The starting design is a 94-residue minibinder that sits with its β-strands and their connecting loops against a patch of surface loops on the target, a formyl transferase N-terminal domain-containing protein from Bacteroidota. None of these binders has been made or tested, so every structure and outcome here is computed.

Target sequence: MKIQLITSSEDSWIIPYGKKLMDDLQSKGHDCSYLINDDKVEKGDVLVFLSYEKIFADLSLNKHNLVIHESDLPKGRGMSPLTWQVLEGINDIPVTLLEASEKVDAGKIYNQLWIHLEGHELIAEIKQKQGEATIELVTWFVDNYPASASGKEQSGEPTYYKRRNRQHSRLDVNKTILEQFNLLRVCDNQRYPAFFELGGHTYTIKIEKNN

Starting binder: GVWAELAAKVTRPDGTIAPAYIYLVDMEDEPLQVTVTVAPYPDEEGKKQIFEIEVSDEDATDAELVQAAADYLAALGYELELDEDELPPEAALN

Predicted structure:
Amino acid sequence: MKIQLITSSEDSWIIPYGKKLMDDLQSKGHDCSYLINDDKVEKGDVLVFLSYEKIFADLSLNKHNLVIHESDLPKGRGMSPLTWQVLEGINDIPVTLLEASEKVDAGKIYNQLWIHLEGHELIAEIKQKQGEATIELVTWFVDNYPASASGKEQSGEPTYYKRRNRQHSRLDVNKTILEQFNLLRVCDNQRYPAFFELGGHTYTIKIEKNN
Amino acid sequence: GVWAELAAKVTRPDGTIAPAYIYLVDMEDEPLQVTVTVAPYPDEEGKKQIFEIEVSDEDATDAELVQAAADYLAALGYELELDEDELPPEAALN
């Protein structure tokens, strides 16, 4: 098959996983390429959006346009579904493979698998499980094509997660570390660290798991 | 990524009306963006028109973002309107 992977940012955490997926699909005899910070997509069989944060102009170029979304759709449409679920105290998180559509997160569902967290994982460990689930879902779709493309339309009432901004990483100085641990788990020490304000000053916190 | 989408329509400068969508987009390390997609003309296939509007105010409300897109398109001769059944993003959060 002619398969194109696309990521919108050259700094994305998913790139090592996308490259592994590309190598795996190539080793199986597929024509697979990876567009990073580049939207020159060609006609083909499958286009896979990997952490692609832009609106794509022409979904007719490929027979299937795949998105990975970390919720039990139609529940949890919108931005950062995995982060919101961890903040809610959820440790068993579904990862859904679906068709891209004009209505975001509303397309046909092809498959789902589950990430199982123990509750101690920090963002790097969570992203590793997310990346591995992504590889597994896309590999399954390609290996089982055309039967994998049957899918099911979404049914039921959707729910939506709100946008997270920089203020959502604010710690409350009057709450315990335990009460706020799930927030610390989803903060990124470099890109959006946890922070708190005290005495007219802003302090950032970096968290590391010490084995 | 996209946190909201709203069904809409545009009246093009030539007076034709087309279905549209408004997307509210937050990309890491970049300003907030509003993306408006407009369906192609009936005789054209595949490629929709896309307008990308950057909004420097990181604290802009959803309504302010929609208004920024409407103002941008108006300057280009388009009239952008939310569908009548579409609630304002702030109202839909209740």

On one side of the site, the binder's W3, D26 and L32 gather around the target's R163, with W3 and D26 also touching M79. The binder's E28 and D29 form salt bridges with the target's R191. On the other side, the binder's Y23 rests against the target's I55 and V104 and hydrogen-bonds to the backbone of E102. Nearby, the binder's E5 pairs with the target's K103, while the binder's Y21 and K48 both meet E102.

Each mutant is built on, and compared with, the best design so far, which we'll call the parent sequence.

## A70→R

The A70→R mutant is predicted to engage the target about as well as the parent sequence. Position 70 lies in the binder's first helix, where neither alanine nor the much longer arginine makes a lasting contact with the target. With no partner in reach, the added charge seems to count for little, and the mutation is not kept.

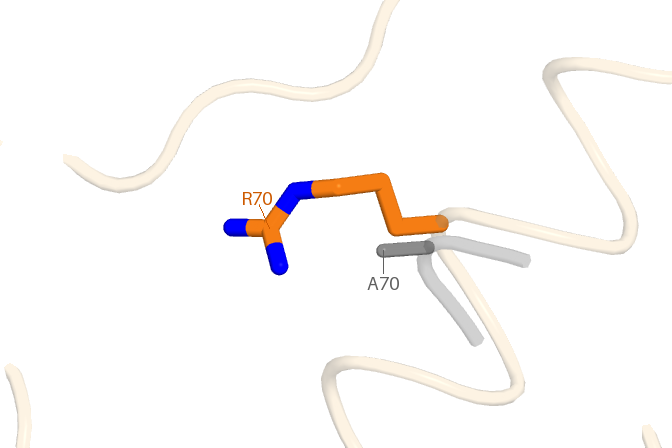
A70→R in the binder, with no target residue near enough to draw; close-ups show the old side chain in gray, the new one in orange and target residues in blue. Only one of the repeated predictions is pictured each time, with dashes for its possible hydrogen bonds; the text follows the consensus of the predictions, so the two can differ.

## Y23→N and K48→M

All told, this double mutant is predicted to bind far more weakly. The modelling finds no reliable placement for it, so there are no new contacts to inspect.

In the parent sequence, Y23 on the second strand covers the target's I55 and V104 and bonds to the E102 backbone, while K48, in a loop, touches A57 and pairs with E102. Asparagine is too small and polar to replace an aromatic ring, and methionine has no charge to offer a glutamate. Either loss could matter, and this mutant cannot separate them. Both mutations are dropped.

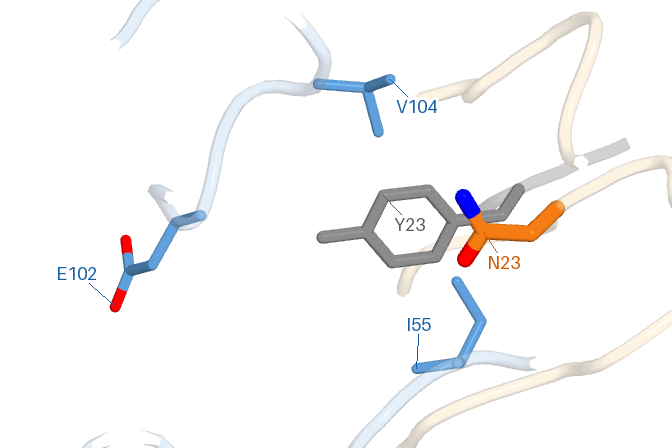
Y23→N in the binder, with the target's I55, E102 and V104.

## E5→S

The E5→S mutant is predicted to associate with the target more readily than the parent sequence. Serine at this first-strand position gives up the glutamate's salt bridge to the target's K103, but it still touches K103 and V104 and keeps the hydrogen bond to the V104 backbone.

Other binder residues pick up contacts: Y21 with the target's K103, Y23 with E102, and E86 through a salt bridge of its own to K103. A shorter side chain may let this target loop settle closer to the binder. E5→S joins the parent sequence.

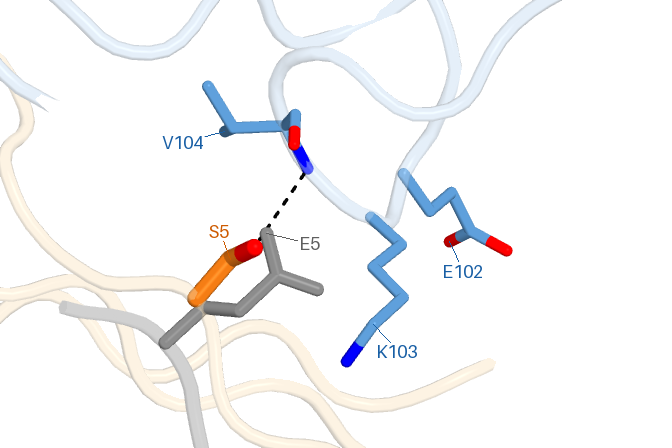
E5→S in the binder, with the target's E102, K103 and V104.

## L32→N and K48→E

Predicted engagement of the target falls sharply with L32→N and K48→E, and no dependable pose emerges. The binder's L32, on the third strand, had rested against the target's R163, whose long side chain offers hydrocarbon surface as well as charge. Asparagine is a poor match for that surface.

At binder position 48, glutamate puts a negative charge where lysine had paired with the target's E102, which could turn attraction into repulsion. The blame cannot be divided between the two mutations, and neither is kept.

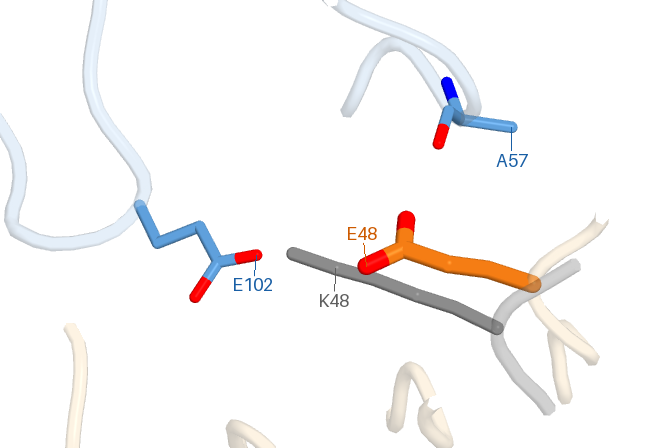
K48→E in the binder, with the target's A57 and E102.

## E90→Q

On balance, the E90→Q mutant is expected to bind much like the parent sequence. The mutation removes a negative charge from a loop near the binder's C-terminus while preserving the side chain's size. Neither residue holds a steady contact with the target, which probably explains the indifference. E90 stays.

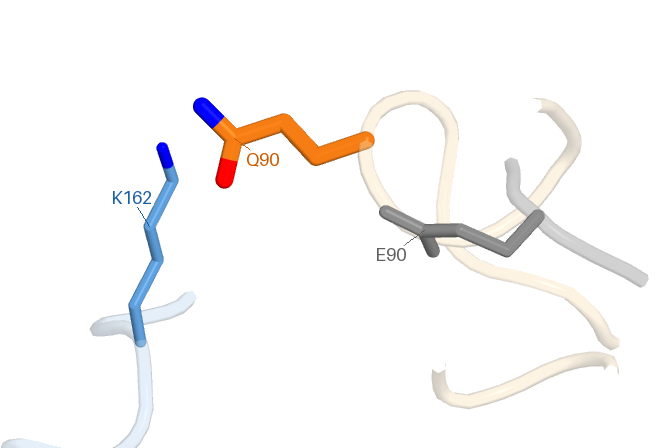
E90→Q, with the old binder laid onto the new pose and the target's K162 drawn.

## A92→R

The A92→R mutant associates about as readily as the parent sequence in the prediction. This position lies in the same terminal stretch of the binder, and arginine finds no lasting partner on the target, just as alanine had none. The parent sequence keeps A92.

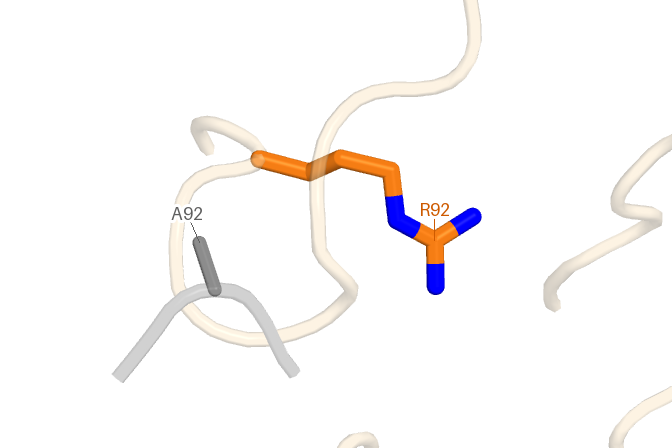
A92→R, with the old binder laid onto the new pose and no target residue close enough to show.

## K48→H

Modelled engagement is essentially unchanged by K48→H. The binder's lysine forms a salt bridge with the target's E102, and histidine replaces it with a hydrogen bond to the same residue. A full positive charge therefore seems dispensable here, provided a polar link to E102 survives. With no clear gain, the mutation is not carried forward.

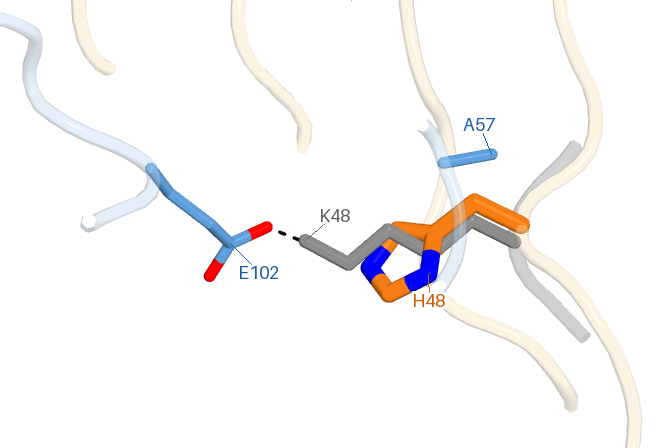
K48→H in the binder, with the target's A57 and E102.

## L32→F

Overall, the L32→F mutant is predicted to bind more weakly. Phenylalanine is hydrophobic like leucine, yet it fails to keep the contact with the target's R163. Other contacts on that side go too: the binder's D26 leaves the target's M79, E28 no longer lies against R191, and the binder's E58 loses a backbone hydrogen bond to R163.

Across the site, the binder's Y23 gains a hydrogen bond to the target's E102, and K48 picks up A57 and the F56 backbone, but these evidently do not compensate. The rigid ring may fit poorly where the branched leucine sat, loosening the R163 side. L32 is retained.

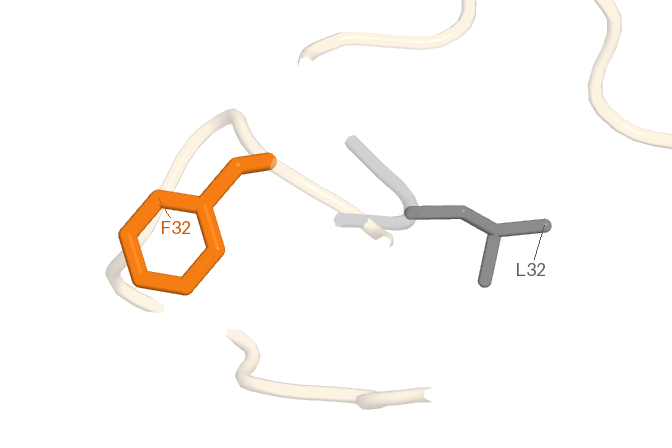
L32→F, with the old binder laid onto the new pose and no target residue within drawing range.

## W3→M

The W3→M mutant is expected to associate less readily than the parent sequence. Methionine on the binder's first strand reaches the same target residues as tryptophan, M79 and R163, and the only contact lost is the close fit of the binder's E28 against the target's R191.

The contacts alone explain little here. Plausibly, a broad, flat indole covers a methionine and an arginine better than a thin, flexible chain can. W3 stays.

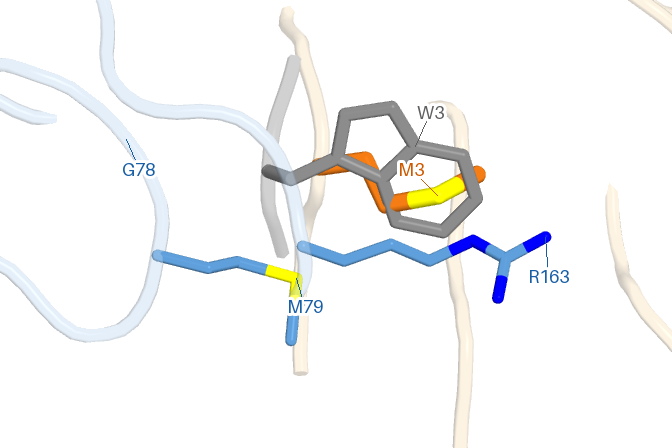
W3→M in the binder, with the target's G78, M79 and R163.

## Y21→W and E28→L

Engagement of the target strengthens in the prediction for Y21→W with E28→L. On the binder's second strand, tryptophan keeps the tyrosine's contacts with the target's E102 and K103 and adds a hydrogen bond to E102. In the loop after that strand, leucine gives up the glutamate's salt bridge to the target's R191 and lies against both R191 and Y192.

Elsewhere, the binder's D29 gains a salt bridge to the target's R166, while E86 loses its bridge to K103. Both mutations offer more nonpolar surface, which may be what helps, though neither can be credited alone. Both enter the parent sequence.

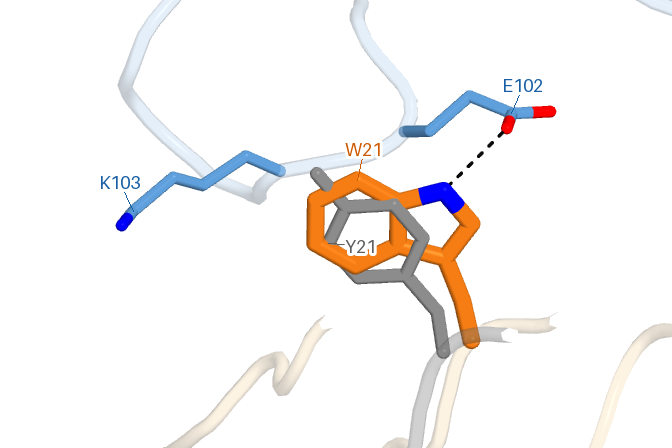
Y21→W in the binder, with the target's E102 and K103.

## K48→R

Taken as a whole, the K48→R mutant is predicted to bind more strongly. Arginine keeps the salt bridge to the target's E102 and also lies against that residue. It adds hydrogen bonds to the backbone of the target's F56 and A57, and its own backbone bonds with that of A57.

The binder's neighboring K47 now touches A57 as well, although V2 eases away from the target's I55 and W21 loses its hydrogen bond to E102. With its reach and its many hydrogen-bond donors, arginine appears to tie together two target loops, where lysine and histidine held only one. K48→R is carried forward.

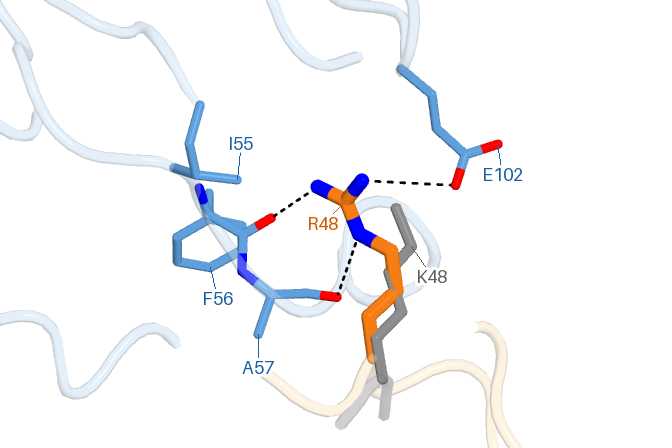
K48→R in the binder, with the target's I55, F56, A57 and E102.

## V2→A and R48→W

This double mutant is computed to associate less readily than the parent sequence. The binder's V2, on the first strand, only grazes the target's I55, G78, M79 and V104, and alanine brushes most of the same residues. Tryptophan at position 48 leans on the target's A57 and D58 but loses the arginine's salt bridge and hydrogen bonds.

The binder's K47 also leaves A57. New contacts from the binder's S5, V25 and T37, to the target's E102 backbone, I55 and A57 respectively, do not make up the difference. The lost polar network is the likelier cause, though this pair cannot establish that. Neither mutation is kept.

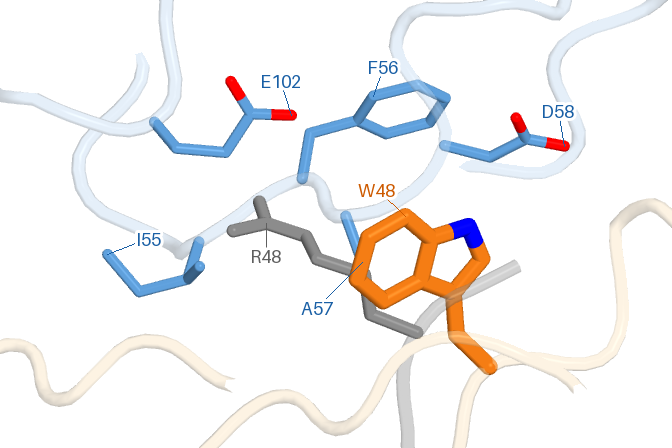
R48→W in the binder, with the target's I55, F56, A57, D58 and E102.

## D26→Y

Predicted engagement holds about level with D26→Y. The aspartate, on the binder's second strand, touches the target's M79 and forms a salt bridge with R163. Tyrosine loses the bridge but still touches both residues and extends to R164 and N165, while the binder's L28 picks up the target's R166. Wider coverage seems to roughly offset the lost charge pair, and D26 remains.

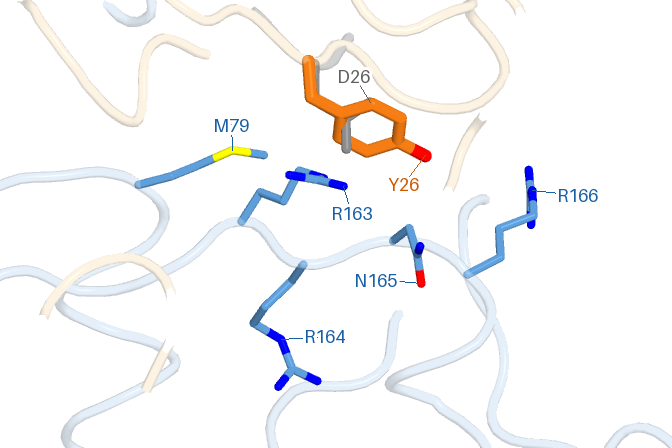
D26→Y in the binder, with the target's M79, R163, R164, N165 and R166.

## Y23→K

All told, the Y23→K mutant is expected to bind far more weakly, and it cannot be placed on the target with any certainty. Lysine might look like a partner for the target's E102, but the binder's tyrosine bonds to that residue's backbone while lying against it, I55 and V104.

A flexible, charged chain probably cannot supply the same hydrophobic cover. The result also suggests that losing this ring could have been enough to undo the earlier Y23→N double mutant. Y23 stays.

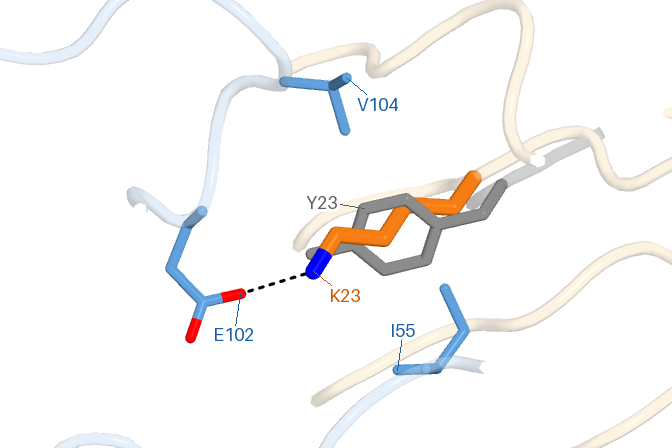
Y23→K in the binder, with the target's I55, E102 and V104.

## R48→W

On its own, R48→W is predicted to make the binder associate less readily than the parent sequence. Tryptophan again rests on the target's A57 and D58, without the arginine's links to E102 and the F56 and A57 backbone. The pose shifts: the binder's V2 gains contact with the target's I55, while D26 loses M79 and K47 loses A57.

So this mutation is harmful even without V2→A, apparently because bulk cannot stand in for polar bonds here. R48 is retained.

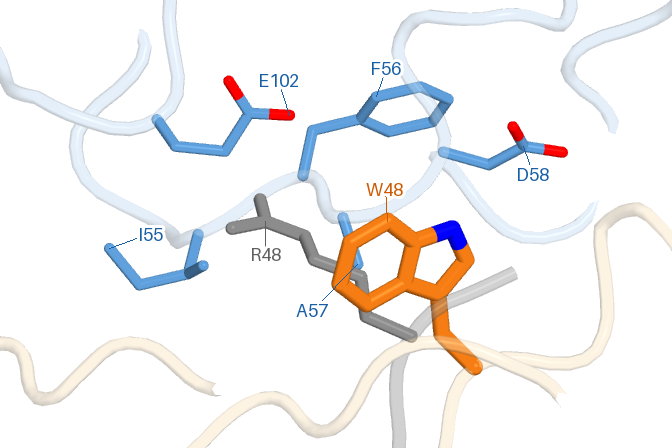
R48→W as a single mutation in the binder, with the target's I55, F56, A57, D58 and E102.

## V2→W

Modelled engagement of the target drops steeply with V2→W. Where the binder's valine made only glancing contact, tryptophan presses against the target's E53, I55 and V104, and the binder's W21 regains its hydrogen bond to E102.

However, the binder's D26 loses its salt bridge to the target's R163, M27 leaves E53, and K47 leaves A57. Losses this widely spread suggest that the large ring acts as a wedge, making its own contacts at the expense of the overall fit. The mutation is dropped.

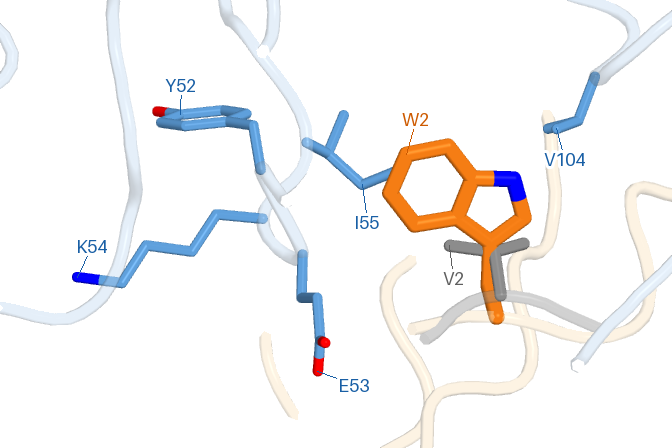
V2→W in the binder, with the target's Y52, E53, K54, I55 and V104.

## The resulting design

The best design carries E5→S, Y21→W, E28→L and K48→R. It is predicted to bind far better than the starting design, and its modelled interface is a confident one.

Final binder: GVWASLAAKVTRPDGTIAPAWIYLVDMLDEPLQVTVTVAPYPDEEGKRQIFEIEVSDEDATDAELVQAAADYLAALGYELELDEDELPPEAALN

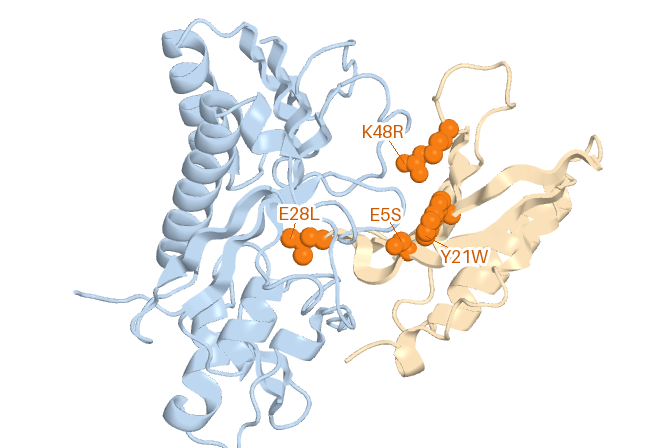
The whole final complex, with the target in pale blue, the binder in pale orange and the side chains that differ from the start as orange spheres.

Around the target's I55 and its E102–V104 loop, the predictions favor tyrosine at binder position 23, where a ring combines hydrophobic cover with a backbone hydrogen bond. They prefer a small serine to glutamate at position 5, and arginine at position 48 to link the target's E102 with the F56 and A57 backbone.

Around the target's M79 and R163, they favor a broad tryptophan at binder position 3 and a leucine at 32, while position 26 accepts either aspartate or tyrosine. The binder's W21 and L28 are favored as a pair, lying against the target's E102 and K103 and its R191 and Y192 respectively. A charged target residue need not always be met with the opposite charge.

The predictions argue against replacing the ring at binder position 23, slimming down position 3, or putting bulky aromatics at 2, 32 or 48. Charge changes at 70, 90 and 92 offer no clear benefit. What this target appears to want is a close fit across its loops, with each side chain sized to leave the neighboring contacts in place.